# Design review: a nanobody against a CBS domain-containing protein

The target is a CBS domain-containing protein from a Myxococcales bacterium; the sequence used may be only one domain of it. The binder is a nanobody. Structures and binding effects here, however plausible, are all computed, and none has been measured.

Target sequence: MASVRDFMQAELTILSPSEDVLGAMREMIDAKISGAPVVDDHGNLVGILTQRDCLTVAFQTSYHGERAGTVRDHMSFPVETVSPSLSLAEVLEKFLRSPYRRFPVVLENQLVGQISRRDVLRAVLEMA

Starting nanobody sequence: QVQLQESGGGLVQPGGSLRLSCAASGDISNIIATGWYRQAPGHQRELVAVKFNEEGPQYTESVKGRFTISRDNARKMVYLQMNSLKPEDTAVYYCNAVAVLIRGHRLSLKDYWGQGTQVTVSS

Numbering runs sequentially along each chain, not by an antibody scheme. The site on the target combines a nonpolar patch (A10, L12, I14, L107, L111, V112) with acidic residues around it (E11, E19, E27, E108). R5 adds a positive charge, and S83, P84 and S85 form a small loop at one side. The nanobody meets this surface with CDR1 (around position 32), CDR2 (52 to 59) and CDR3 (98 to 111). Each round below tested its mutations on the working design, meaning the best design up to that point.

## Round 1: V98→Q and I102→Y

Applied to the working design, V98→Q with I102→Y was predicted to disfavor binding strongly. Both positions are in CDR3. V98 had only grazed the target's R5, while Q98 hydrogen-bonded to it. I102 had rested on I14; Y102 kept that contact, reached G43, and hydrogen-bonded to Q110 and the backbone of L111. The contacts do not explain the loss, since most of them increased. The starting design remained the working design.

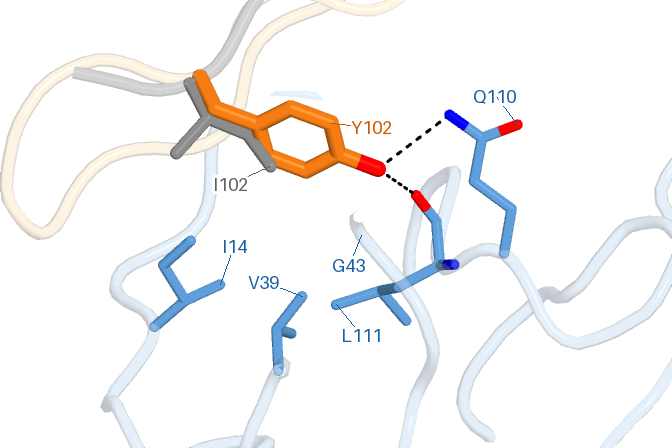
I102→Y, with the old side chain in gray, the new one in orange, and target residues I14, V39, G43, Q110 and L111 in blue. In every panel, a dashed line is a polar contact in that particular model; only those that persist from model to model count as bonds in the text.

## Round 2: E55→P and G104→W

With E55→P and G104→W engineered into the binder, the target was expected to find it a much looser partner. In CDR2, E55 had hydrogen-bonded to the target's S83 and S85 and touched L107; P55 kept only contact with S85. In CDR3, W104 gained S16 and E19, but the binder's D111 lost its salt bridge to R5. Proline cannot replace glutamate's polar side chain, a likely part of the cost, though the bulky tryptophan may share the blame. Neither mutation was kept.

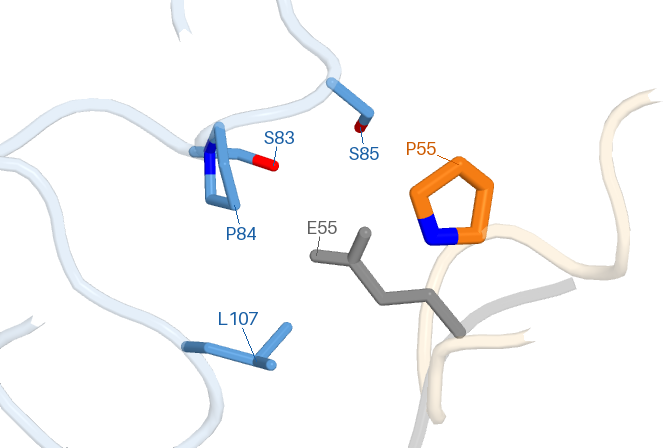
E55→P in CDR2, with target residues S83, P84, S85 and L107.

## Round 3: F52→Y and H105→K

For the F52→Y, H105→K variant, the predicted strength of binding grew, and both mutations entered the working design. In CDR2, Y52 kept F52's contacts with the target's R5, P84 and S85 and added L107. In CDR3, H105 had hydrogen-bonded to E19 and touched L15 and E27. K105 formed salt bridges with both E19 and E27, and the backbone pairing with I14 survived. A full positive charge between two acids probably helped, but the pair does not separate the two contributions.

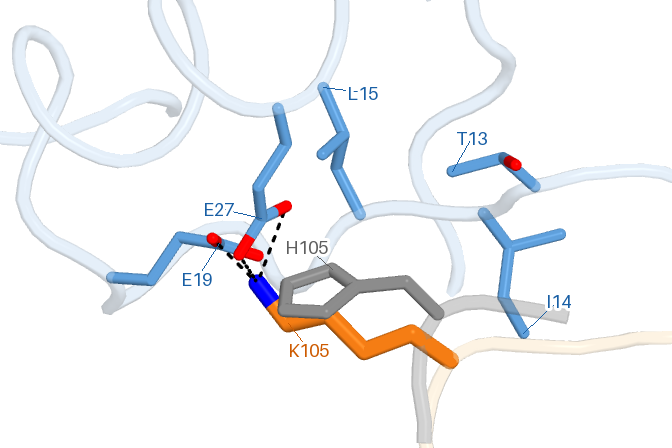
H105→K in CDR3, with target residues T13, I14, L15, E19 and E27.

## Round 4: I32→K and N53→G

Applied to the working design, I32→K with N53→G was predicted to disfavor binding. In CDR1, I32 had lain against the target's L107 and V112; K32 gave that up for a hydrogen bond to Q110. In CDR2, residue 53 stayed at the margin, near L107, with or without its side chain. Putting a charged chain where a nonpolar one had met nonpolar residues is the likelier problem. The working design was unchanged.

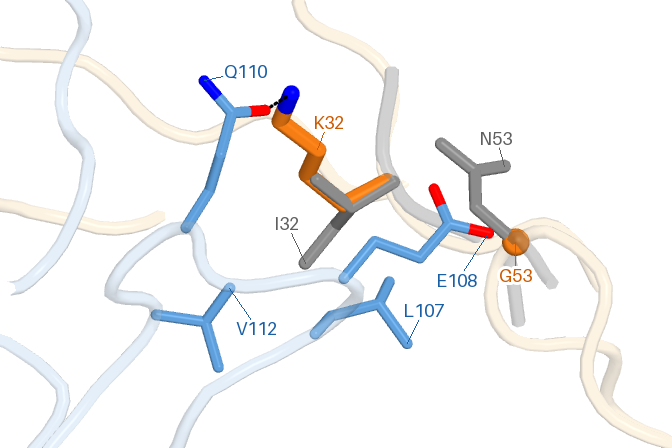
I32→K and N53→G, with target residues L107, E108, Q110 and V112.

## Round 5: Y59→M and L107→M

With Y59→M and L107→M in place, the target was expected to find the binder a looser partner. Y59, in CDR2, had only skimmed the target's M1, and M59 touched nothing steadily. In CDR3, M107 kept the backbone pairing with L12 and contacts with I14 and V112, but lost L111. Nearby, the binder's V100 came away from V112. These are modest shifts, and they explain the result only in part. Both mutations were dropped.

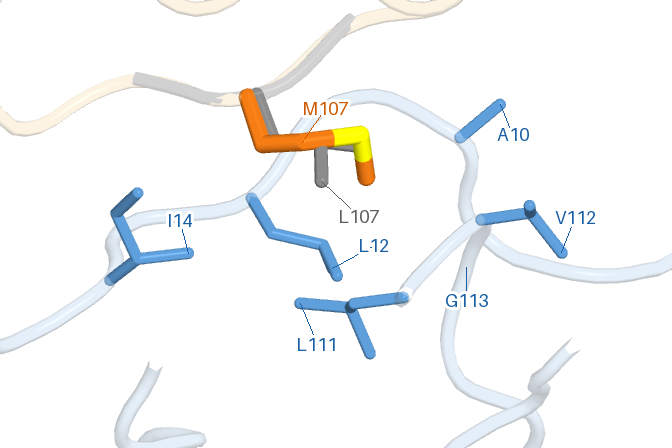
L107→M in CDR3, with target residues A10, L12, I14, L111, V112 and G113.

## Round 6: Y52→F and R106→K

For the Y52→F, R106→K variant, the predicted strength of binding shrank. F52 touched the same target residues as Y52: R5, P84, S85 and L107. The visible change was in CDR3, where R106 had formed a salt bridge with E11, hydrogen-bonded to T13 and rested on L12. K106 merely came near L12 and I14. Whether those losses or the missing tyrosine hydroxyl mattered more cannot be told from the pair. Y52 and R106 stayed.

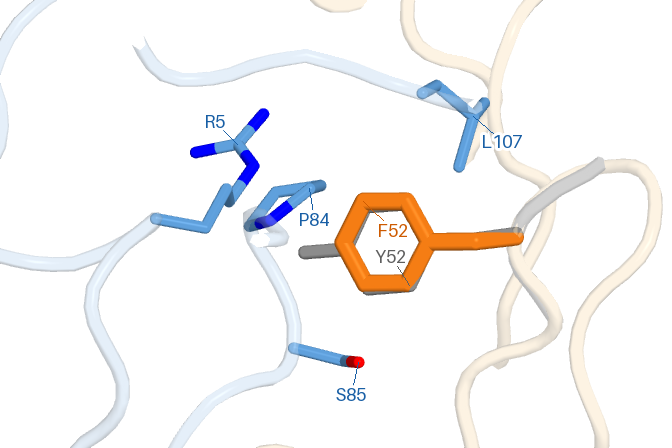
Y52→F in CDR2, with target residues R5, P84, S85 and L107.

## Round 7: E54→G and L101→F

Applied to the working design, E54→G with L101→F was predicted to favor binding, and both were carried forward. In CDR2, E54 had sat against the target's E108, negative beside negative; G54 only brushed it. In CDR3, residue 101 had no steady target contact before or after. Relief of the charge repulsion is the plausible reason, although L101→F was never tested alone.

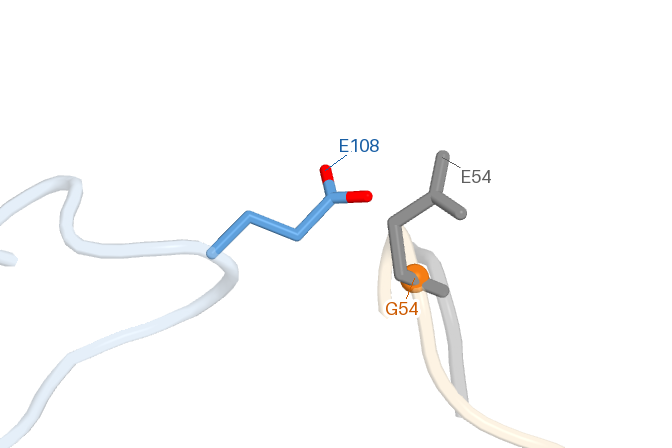
E54→G in CDR2, with target residue E108.

## Round 8: I32→L and L109→G

With I32→L and L109→G engineered in, the target was expected to find the binder a looser partner. L32 kept I32's contacts with the target's L107 and V112. In CDR3, L109 had paired through its backbone with A10 while its side chain covered A10 and V112; G109 kept only the backbone pairing. The lost nonpolar side chain is the likelier cause. The working design held.

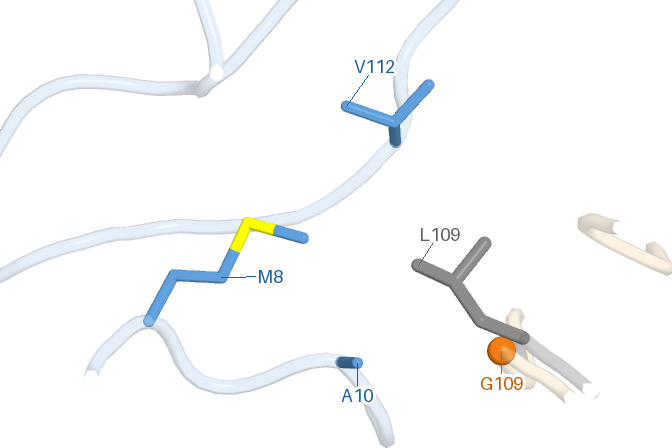
L109→G in CDR3, with target residues M8, A10 and V112.

## Round 9: Y52→V and N53→G

For the Y52→V, N53→G variant, the predicted strength of binding shrank sharply. V52 still reached the target's R5, P84 and L107 but no longer S85. Residue 53 remained marginal. Elsewhere in the binder, E55 lost L107 and D111 lost its salt bridge to R5. Valine is smaller than tyrosine and has no aromatic ring, which may have left this corner poorly filled. Neither mutation was adopted.

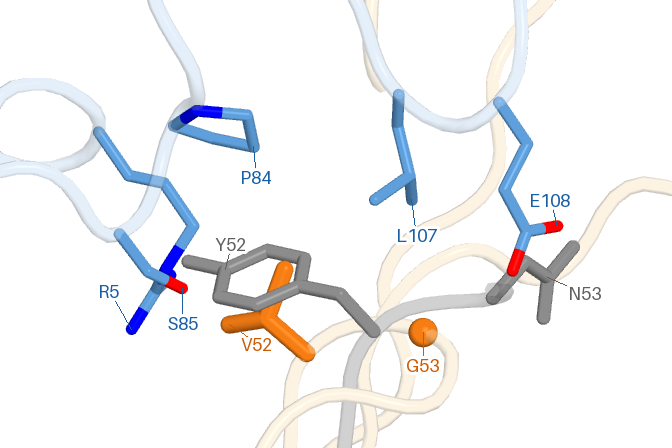
Y52→V and N53→G in CDR2, with target residues R5, P84, S85, L107 and E108.

## Round 10: Y52→I and L109→V

Applied to the working design, Y52→I with L109→V was predicted to disfavor binding strongly. I52 kept the target's S85 and L107 but lost R5 and P84. V109 kept its backbone pairing and contact with A10 but no longer touched V112. Both replacements are smaller than the originals, so reduced coverage is a fair inference, with the blame unassigned. Y52 and L109 stayed.

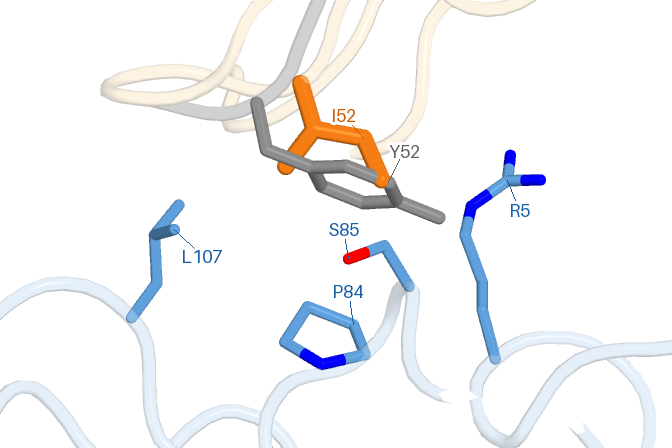
Y52→I in CDR2, with target residues R5, P84, S85 and L107.

## Round 11: Y52→S and L109→V

With Y52→S and L109→V introduced, the target was expected to find the binder a much looser partner. S52 left all of Y52's former contacts and hydrogen-bonded to the target's E108 instead. V109 kept its backbone pairing with A10 and its side chain touched V112. The binder's I32 moved from L107 and V112 to Q110, and E55 lost S83. Serine is too small to replace an aromatic ring, probably part of the cost. The working design stood.

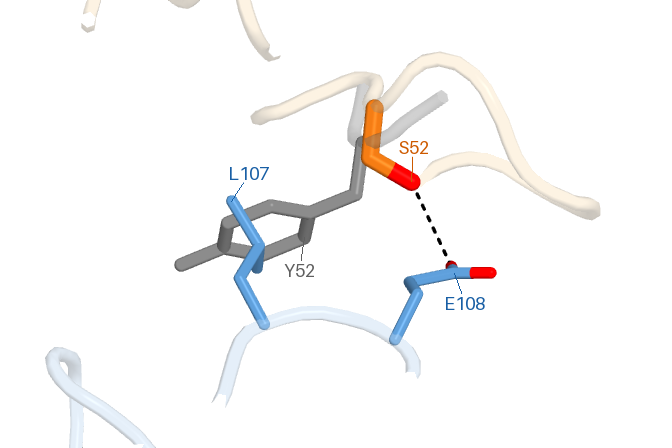
Y52→S, with the old binder laid onto the new pose and target residues L107 and E108.

## Round 12: I32→P and G54→T

For the I32→P, G54→T variant, the predicted strength of binding shrank sharply. The model could not place this binder on the target with any confidence, so there are no new contacts to interpret. I32 had covered the target's L107 and V112, and G54 had sat lightly by E108. Which mutation did the damage is unknown, and both were discarded.

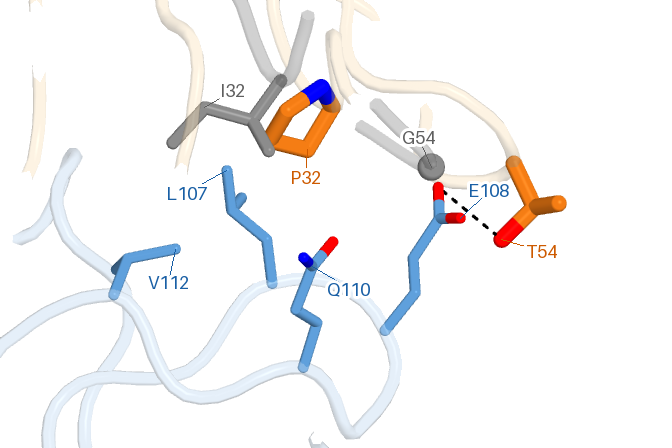
I32→P and G54→T, with target residues L107, E108, Q110 and V112.

## Round 13: G54→H and I102→L

Applied to the working design, G54→H with I102→L was predicted to be roughly binding-neutral. H54 rested on the target's E108, which G54 had only brushed. In CDR3, L102 met I14 just as I102 had. Swapping one nonpolar side chain for another of equal size plausibly changed little there. With no clear gain, the working design stayed as it was.

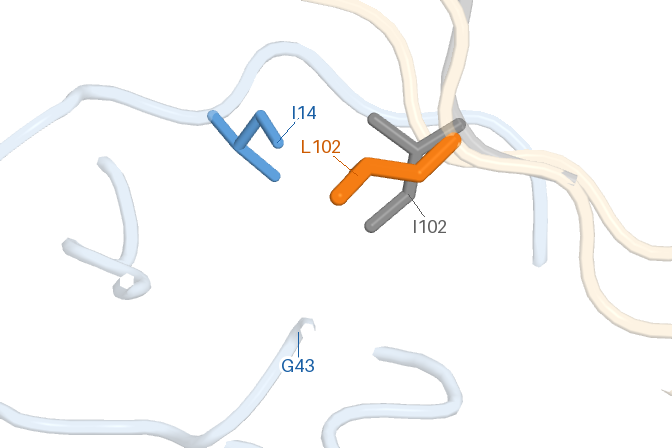
I102→L in CDR3, with target residues I14 and G43.

## Round 14: K105→V and L107→I

With K105→V and L107→I engineered in, the target was expected to find the binder a much looser partner. V105 kept the backbone pairing with I14 but lost both salt bridges, to E19 and E27. I107 kept its pairing with L12 and gained I14, but lost V112. The binder's I102 also came off I14. Valine cannot answer two acids, which probably accounts for some of the drop. Neither mutation was retained.

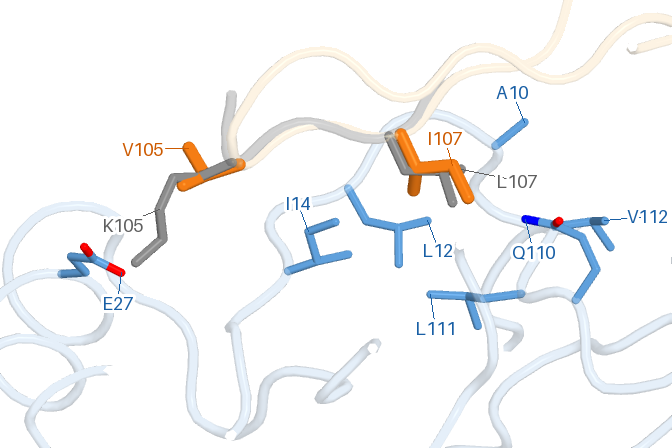
K105→V and L107→I in CDR3, with target residues A10, L12, I14, E27, Q110, L111 and V112.

## Round 15: K105→R and S108→K

For the K105→R, S108→K variant, the predicted strength of binding broadly persisted. R105 reproduced K105's contacts: salt bridges to the target's E19 and E27, and backbone pairing with I14. K108 rested on E11, as S108 had. Keeping the positive charge at 105 probably explains why little changed. The working design kept K105 and S108.

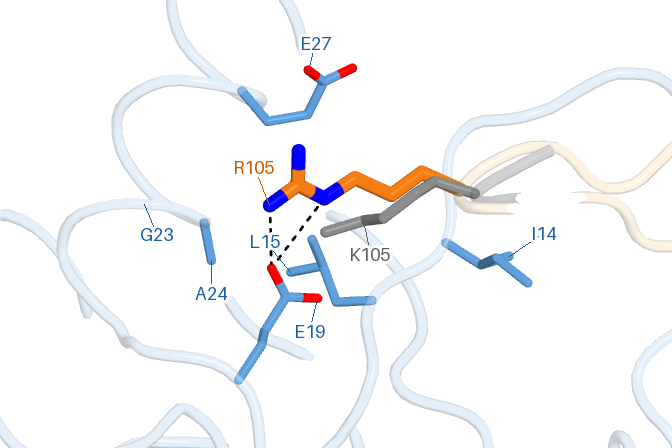
K105→R in CDR3, with target residues I14, L15, E19, G23, A24 and E27.

## Round 16: Q58→T and V98→R

Applied to the working design, Q58→T with V98→R was predicted to disfavor binding. In CDR2, Q58 had touched the target's S85; T58 touched R5 instead. In CDR3, R98 came near R5 and M8. The binder's D111 lost its salt bridge to R5, and Y52 lost S85. A second positive charge beside R5 may have been unwelcome, but the pair leaves that open. Both mutations were rejected.

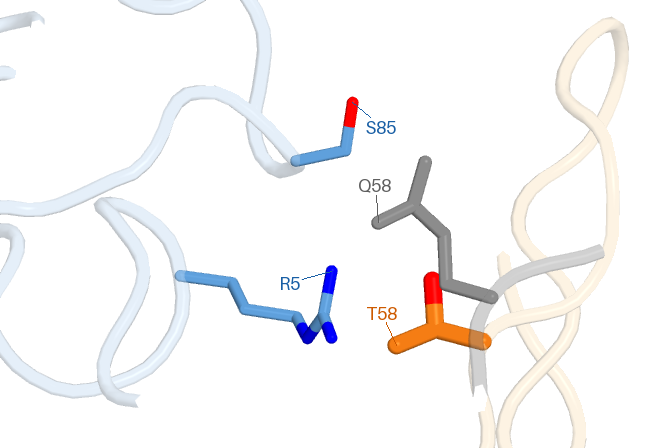
Q58→T in CDR2, with target residues R5 and S85.

## Round 17: I32→F and G54→R

With I32→F and G54→R in place, the target was expected to find the binder a looser partner. F32 covered L107 and V112 as I32 had, and R54 formed a new salt bridge with the target's E108. On contacts alone this should have been no worse, so the result is unexplained. I32 and G54 remained.

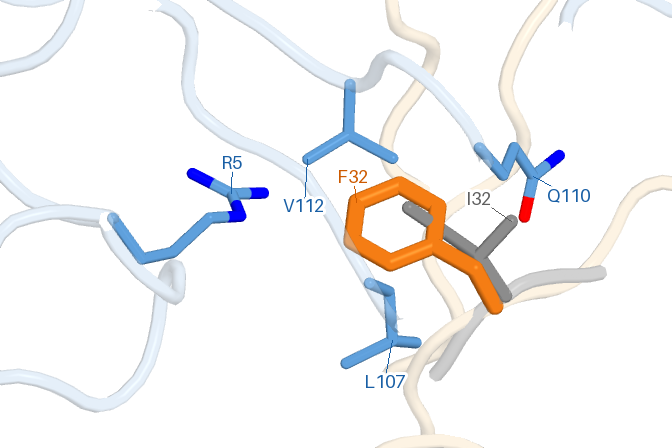
I32→F in CDR1, with target residues R5, L107, Q110 and V112.

## Round 18: Q58→L and R106→T

For the Q58→L, R106→T variant, the predicted strength of binding roughly persisted. L58 rested on the target's S85 as Q58 had. T106 still touched E11 but lost R106's salt bridge to it, along with the contacts to L12 and T13. That salt bridge may therefore matter little, unless Q58→L offset its loss. The working design was not replaced.

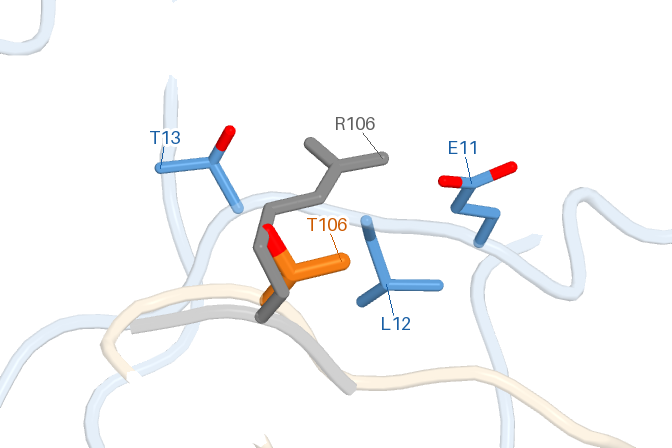
R106→T in CDR3, with target residues E11, L12 and T13.

## The final design

The best design overall was the one reached in round 7: the starting nanobody with F52→Y, E54→G, L101→F and H105→K. It was predicted to bind far better than the start, with a confidently modelled interface.

Final nanobody sequence: QVQLQESGGGLVQPGGSLRLSCAASGDISNIIATGWYRQAPGHQRELVAVKYNGEGPQYTESVKGRFTISRDNARKMVYLQMNSLKPEDTAVYYCNAVAVFIRGKRLSLKDYWGQGTQVTVSS

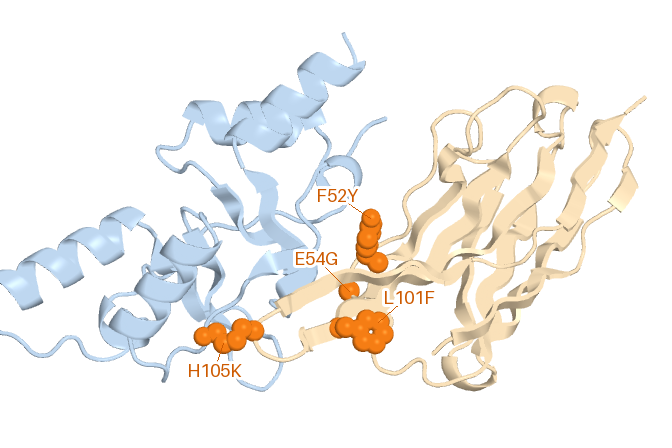
The whole final complex, with the target in pale blue, the binder in pale orange, and the side chains that differ from the start as orange spheres.

## What this target wants from a binder

The predictions favor an aromatic residue at 52, set against R5, P84, S85 and L107. Valine, isoleucine and serine there all appeared in strongly weakened pairs. Tyrosine looks preferable to phenylalanine, though that comparison was never isolated.

At 105, they favor a positive charge facing E19 and E27. Lysine and arginine looked interchangeable, while valine appeared in a much weaker pair.

The nonpolar patch calls for nonpolar side chains of the right shape. Leucine is the safest choice at 107 and 109, where every substitute came in a weakened pair. Isoleucine is the safest at 32, where lysine and proline look like poor choices and the evidence against leucine and phenylalanine is confounded by their partners. At 102, isoleucine and leucine both seem acceptable; tyrosine fared badly alongside V98→Q.

Near E108, avoid an acid at 54. Glycine and histidine were tolerated, and arginine's salt bridge brought no predicted gain. E55, which hydrogen-bonds to S83 and S85, is worth keeping, though its only test was shared with G104→W. So is D111, whose salt bridge to R5 was missing in several weakened variants but which was never itself mutated.

Positions 58, 106 and 108 appear more forgiving: leucine, threonine and lysine, respectively, cost little in the pairs tested. Overall, the predictions favor matching charge and filling the nonpolar patch over simply adding contacts, since several variants gained contacts and were still predicted to bind less well.